Tuning a nanobody against ferrous iron transport protein A

The target was ferrous iron transport protein A from Planctomycetales, a small protein associated with bacterial iron uptake. The site covered a strand, the acidic loop and helix that follow it, and some neighbouring surface. The binder was a 125-residue nanobody, numbered sequentially rather than by an antibody scheme. All structures and effects here came from computer prediction, with no experimental confirmation.

Target sequence: MSDIENPDQYTLDRLPVGATARVRAVQGDDAIAIRLLEMGILEGESIELVGAAPLGDPLEFRVQGYHLSLRKTEARRVVVEPDA

Starting nanobody: QVQLQESGGGLVQAGGSLRLSCAASGRTSSIYLMGWFRKAPGKEREFVAAIILRRDSTYYADSVKGRFAFSRDNAKNTVYLQMNSLKPEDTAVYYCVAGEPIRGGSRLLLAIKYWGQGTQVTVSS

In the starting model, CDR3 paired its backbone with target V26 and G28, while CDR2 met target D29, A31 and I34. Framework residues reached target E38, L42 and E45. A script chose each step's substitutions and applied them to the best design so far, the template. Substituted residues always belong to the binder, and the partners they touch belong to the target.

Step 1 was R55Q+G105I. R55 in CDR2 lay against D29, forming a salt bridge and hydrogen bonding to its backbone, while G105 in CDR3 had no steady partner. In predicted standing, this set roughly matched the template, which was kept. Q55 still hydrogen bonded to D29, and I105 grazed E5 and Q9. A neutral polar group could apparently stand in for the charge, at least in this pairing.

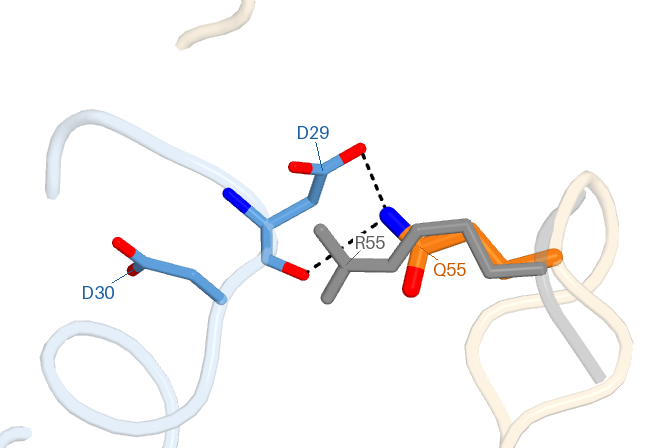
R55Q near target D29 and D30, with the old side chain gray, the new one orange and target residues blue. The close-ups each come from a single predicted structure, whose polar contacts are dashed; the text follows the consensus of the predictions, so the two can differ.

Step 2 was L110S+I112L, both in CDR3. L110 paired its backbone with V26, and I112 brushed L42 and E43. The variant's predicted affinity seemed lower than the template's, and it could not be placed reliably on the target. Serine retains the backbone groups, so the loss may have involved side-chain support for the loop at either position.

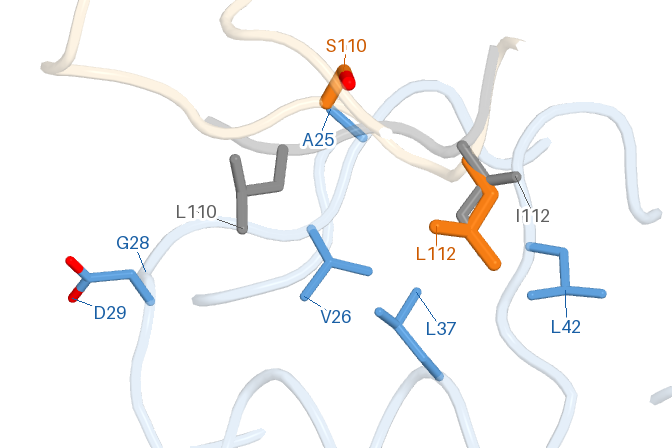
L110S+I112L with target V26, L37 and L42.

Step 3 was Y32K+Y59L. Y32 in CDR1 lightly touched D29, and Y59 in CDR2 rested on A31 and I34. With these substitutions, predicted binding dropped, and the docking became uncertain. Leucine may have covered the helix less well than a broad ring, though the lysine could also have been responsible.

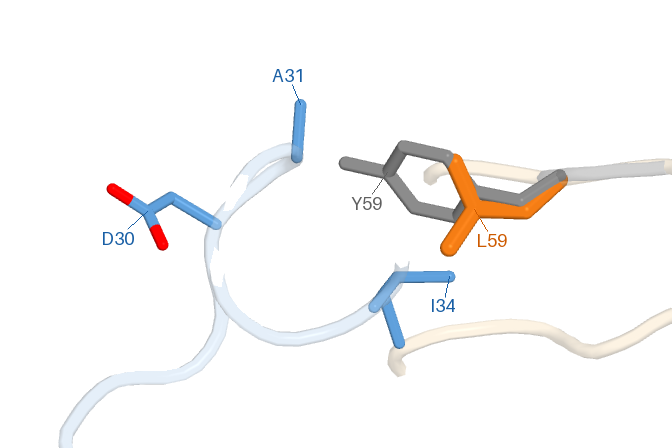
Y59L laid onto the earlier design's pose, near target D30, A31 and I34.

Step 4 was L110P+A111G, at the residue paired with V26 and its neighbour, which sat against E43. The binder bearing them underperformed the template in the prediction, with no dependable binding geometry. Proline lacks a backbone NH and glycine adds flexibility, so either could have disturbed the strand-like pairing.

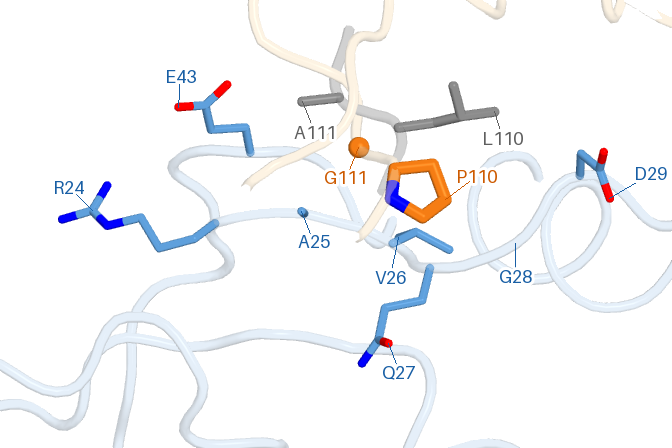
L110P+A111G near target A25, V26 and E43.

Step 5 was I102T+R107V in CDR3. I102 leaned on I4, and R107 both lay against Q27 and hydrogen bonded to it. The variant was predicted to bind about as strongly as the template and was not adopted. T102 had no lasting contact, V107 still sat on Q27, and the backbone of binder G104 gained a hydrogen bond to N6. Both original side chains looked replaceable, unless the new bond masked a cost.

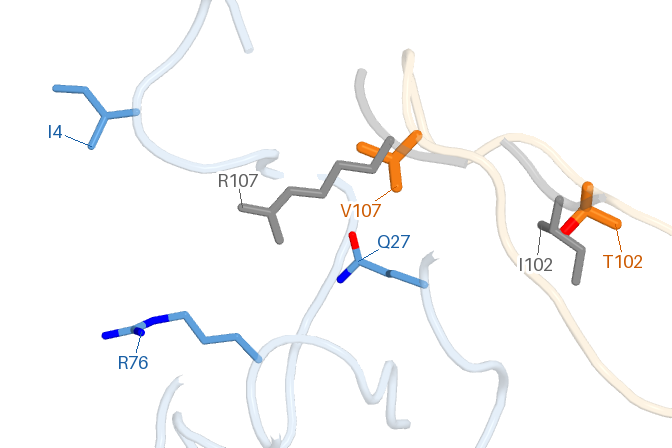
I102T+R107V with target I4, Q27 and R76.

Step 6 was R103Y+L109E+I112Q, all in CDR3. R103 had no regular partner, L109 nestled against A25, Q27 and V79, and I112 skimmed L42 and E43. This set's predicted standing was far below the template's, and no trustworthy complex emerged. Putting a carboxylate into a partly nonpolar patch was a plausible cause, as was making position 112 polar.

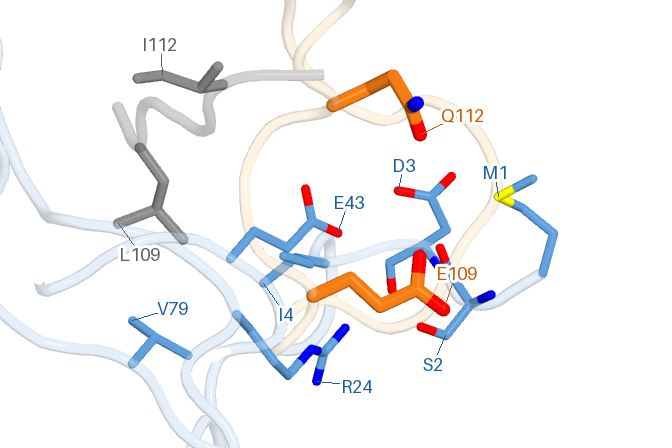
L109E+I112Q laid onto the earlier design's pose, near target R24, E43 and V79.

Step 7 was I52W+G104M+R107L. I52 in CDR2 contacted D29 and I34, G104 grazed I4 and N6, and R107 engaged Q27. Modelled affinity appeared lower than the template's, with the binder's position unresolved. Tryptophan may have been too bulky beside the start of the helix, but the other substitutions could not be excluded.

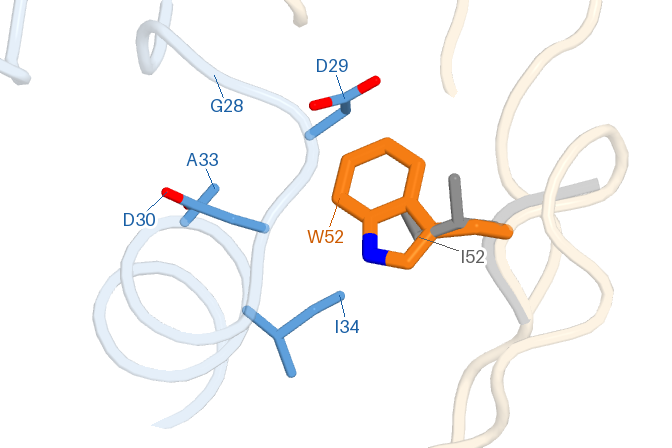
I52W beside target D29, D30 and I34.

Step 8 was G104V+G105V. The first glycine lay just within reach of I4 and N6, and the second had no steady contact. Predicted binding fell, and the model found no convincing arrangement. Since position 105 had accepted isoleucine, the trouble may have come from stiffening adjacent positions with branched residues.

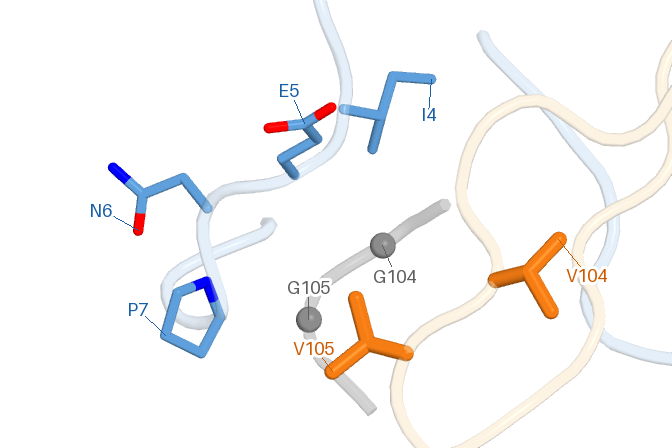
G104V+G105V laid onto the earlier design's pose, near target I4, E5 and N6.

Step 9 was I52F+G104A, again altering the contact with D29 and I34 and the glycine near I4 and N6. This binder performed much like the template in the prediction, so the template stayed. F52 kept the same partners and A104 brushed Q9, while binder Y59 reached D30 and binder I112 reached L37. There was evidently room for a phenyl ring, but the added contacts brought no clear gain.

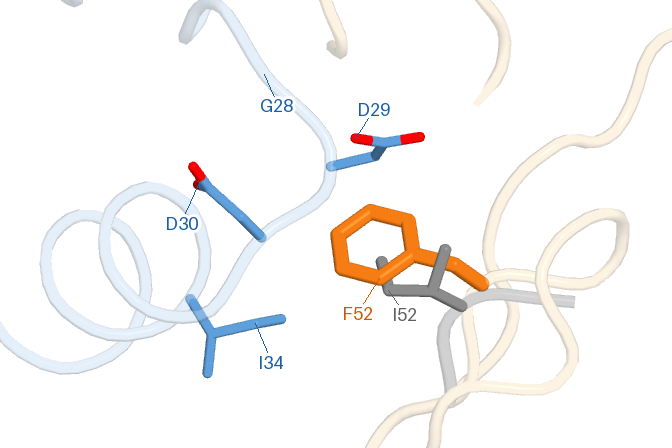
I52F beside target D29, D30 and I34.

Step 10 was Y32T+R55K. Y32 had only a glancing contact with D29, whereas R55 held it through packing, a salt bridge and a hydrogen bond to its backbone. The variant was predicted to bind more strongly than the template and replaced it. K55 preserved all of the arginine's interactions, and T32 had no steady partner. Lysine suited the acidic loop, but the contacts did not explain the improvement.

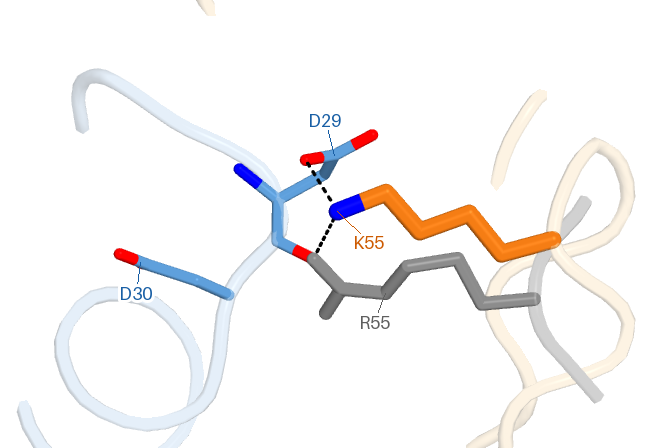
R55K next to target D29 and D30.

Step 11 was L33F+Y59R. L33 in CDR1 only skimmed I34 and L37, while Y59 covered A31 and I34. This set fell far short of the template in predicted standing and gave no reliable docking. Phenylalanine may have crowded the helix, or arginine may have been a poor cover for its nonpolar face.

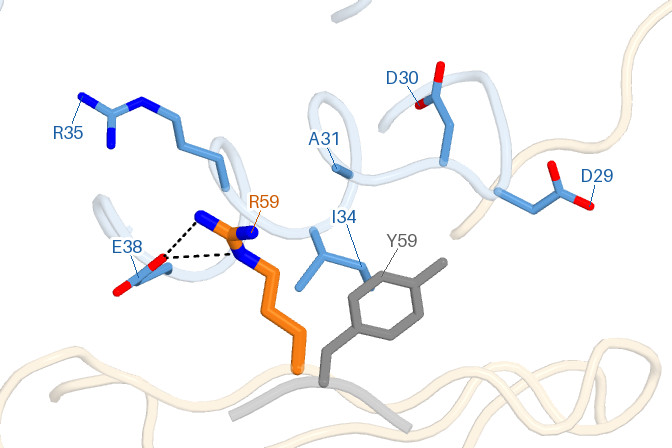
Y59R near target A31, I34, R35 and E38.

Step 12 was P101A+G104V+L108I in CDR3. P101 had no steady partner, G104 grazed Q9, and L108 paired its backbone with G28 while leaning on D29. Predicted affinity came out far higher, and the variant became the template. A101 stayed clear of the target, V104 still grazed Q9, and I108 kept the backbone bond but not the D29 contact. A salt bridge from binder K113 to E43 also disappeared. The contacts did not account for the gain, which may have reflected a better loop shape. G104V had also appeared in the weaker step 8 variant, so context probably mattered.

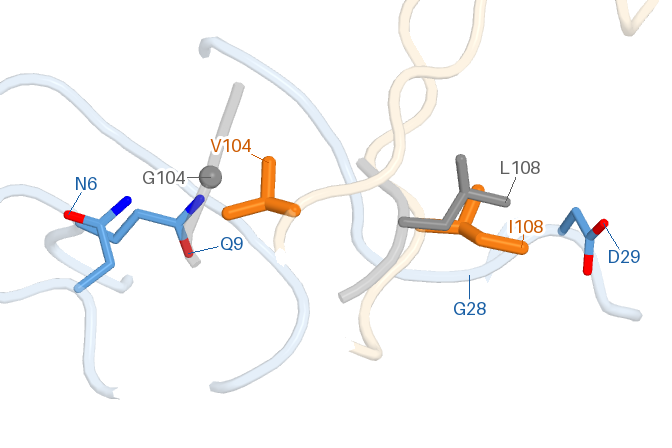
L108I+G104V with target N6, Q9, G28 and D29.

Step 13 was I52L+I108Y. I52 sat on D29 and I34, and I108 was paired with G28. Predicted binding stayed about level, leaving the template unchanged. L52 added D30 to its partners, Y108 kept the backbone bond and lay against D29, and binder E44 met Q64. Position 108 probably tolerated the ring because its hydrogen bond came from the main chain.

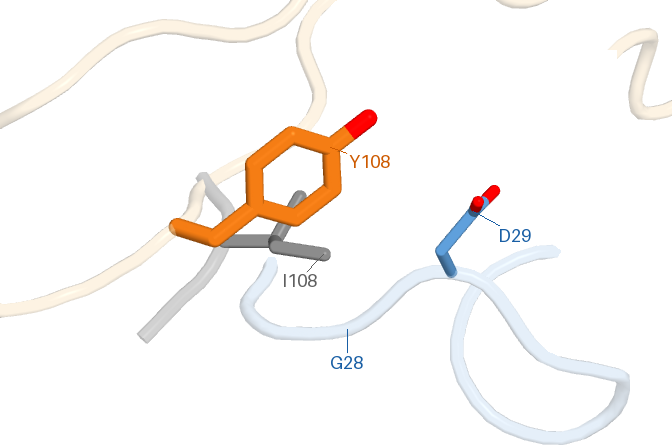
I108Y beside target G28 and D29.

Step 14 was L33W+R107N. L33 lay at the edge of I34 and L37, and R107 now hydrogen bonded to Q9 while resting on Q27. The binder bearing these underperformed the template by a wide predicted margin, and its placement was uncertain. As in step 11, a large aromatic at 33 was a suspect, though asparagine might also have covered Q27 poorly.

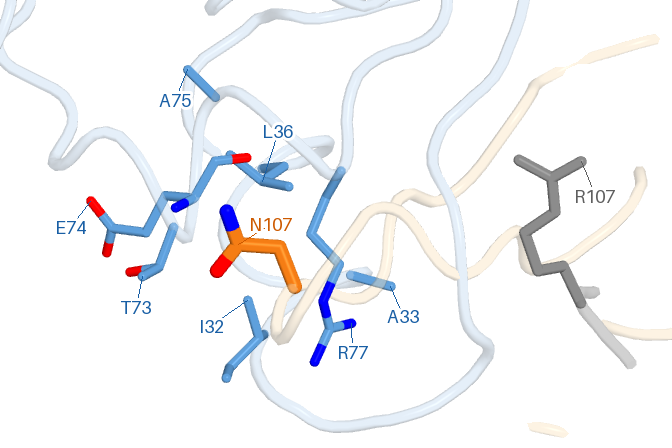
R107N laid onto the earlier design's pose, near target I32, A33, L36 and E74.

Step 15 was R107V+I108Y+I112L. R107 engaged Q9 and Q27, I108 paired with G28, and I112 by now rested on L37. The variant was predicted to bind far less strongly than the template, without a credible docked structure. R107V and I108Y had each been tolerated in other combinations. That pointed toward I112L, shared with step 2, although the neighbouring substitutions might have been incompatible.

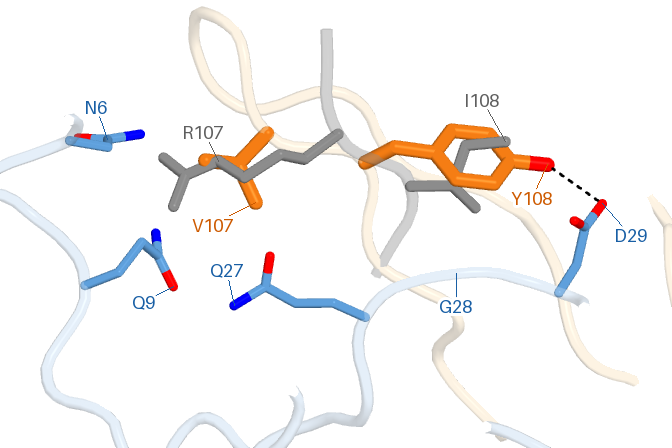
I108Y+R107V with target Q9, Q27, G28 and D29.

Step 16 was R54D+Y59E+L109F. R54 in CDR2 formed a salt bridge with D29, Y59 covered A31 and I34, and L109 lay on Q27. The set's predicted standing was far beneath the template's, and no orientation was well supported. New negative charges facing an acidic target were a likely liability, and phenylalanine may have crowded the strand.

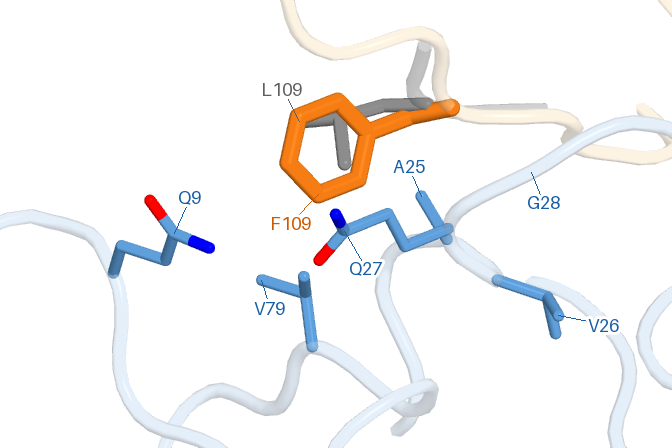
L109F near target A25, Q27 and V79.

Step 17 was L33F+I108F+L110I. L33 brushed I34 and L37, while I108 and L110 paired with G28 and V26. Modelled affinity appeared far lower than the template's, and the complex was poorly defined. With tyrosine already tolerated at 108 in step 13, L33F or the altered branching at 110 seemed the likelier cause.

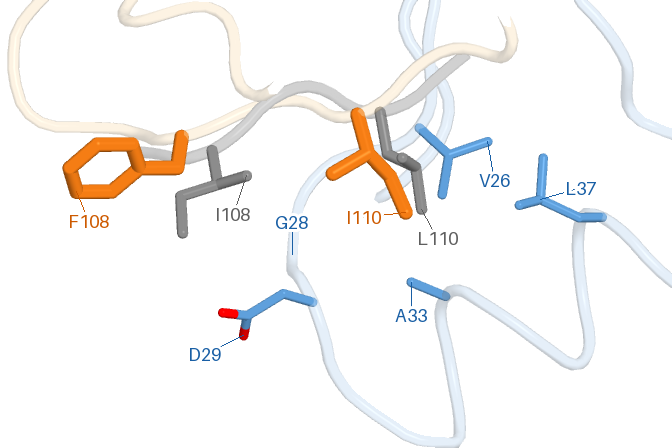
L110I+I108F with target V26, G28, D29 and L37.

Step 18 was S106G+R107I in CDR3. S106 had no steady partner, and R107 touched Q9 and Q27. Predicted binding rose, and both substitutions entered the template. G106 stayed off the target, while I107 kept the packing on Q27 without the hydrogen bond to Q9. As in step 5, that packing seemed sufficient, and glycine may have eased the adjoining turn.

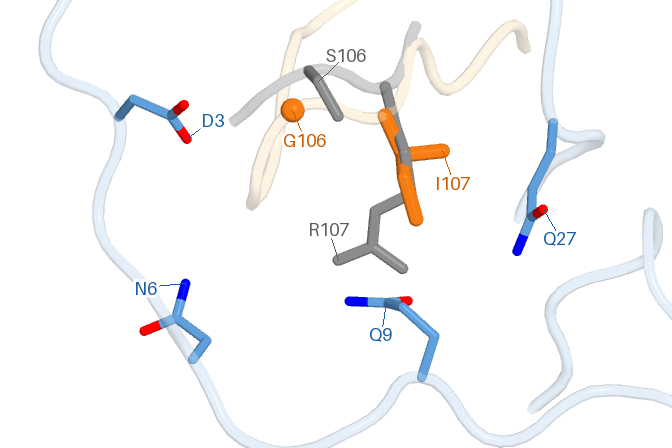
R107I+S106G with target N6, Q9 and Q27.

Step 19 was T32Y+I102T, at CDR1 and CDR3 positions that both lacked steady contacts. This binder outperformed the template in the prediction and was carried forward. The restored Y32 now lay against D29 and hydrogen bonded to it, while T102 remained free. Binder E44 met Y66, K55 gained packing on D29, and L110 lost side-chain packing on V26 but kept its backbone bond. Tyrosine was the more obvious contributor, though it had only grazed D29 originally and its removal accompanied a gain in step 10. Its value may have depended on the intervening changes.

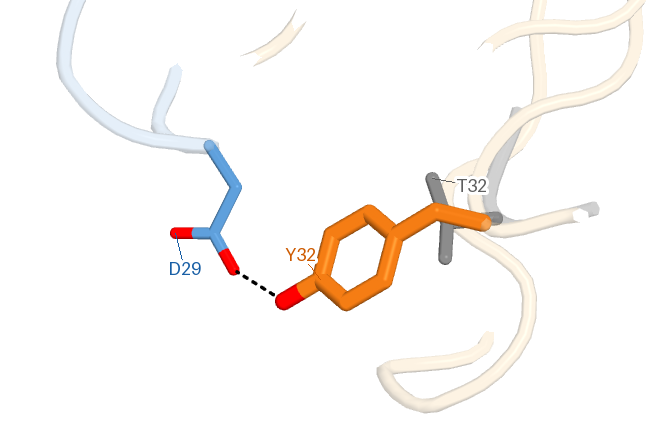
T32Y beside target D29.

That variant was the best overall, with a confidently modelled interface and predicted binding far better than the start. It carried R55K+P101A+I102T+G104V+S106G+R107I+L108I, with position 32 back at tyrosine.

Final nanobody: QVQLQESGGGLVQAGGSLRLSCAASGRTSSIYLMGWFRKAPGKEREFVAAIILRKDSTYYADSVKGRFAFSRDNAKNTVYLQMNSLKPEDTAVYYCVAGEATRVGGIILLAIKYWGQGTQVTVSS

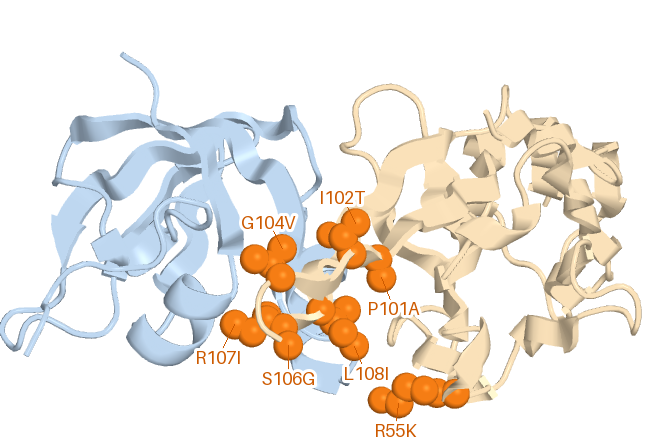
The whole final complex, with the target pale blue, the binder pale orange and side chains that differ from the start as orange spheres.

Taken together, the predictions favored a CDR3 that paired its backbone with target G28 and V26 through binder positions 108 and 110. Around that pairing they favored small to medium nonpolar side chains: I107 and L109 on Q27, I108 by G28, leucine at 110, A111 on A25 and E43, and I112 on L37. Target D29 was best served by lysine at 55 and, in the final setting, tyrosine at 32. The helix suited Y59 over A31 and I34, with isoleucine, leucine or phenylalanine at 52. Framework contacts persisted without being tested: F37 and W115 on target L42, F47 on I34 and E38, and R45 with E45.

The predictions disfavored variants with aromatics at 33, tryptophan at 52, acidic residues in CDR2, or any tested replacement of Y59, L109, L110 or I112, even a conservative one. Every step changed several residues, so these were recurring or plausible patterns rather than isolated effects. Extra contacts alone did not ensure better predicted binding, and the largest gain came from CDR3 substitutions that added none.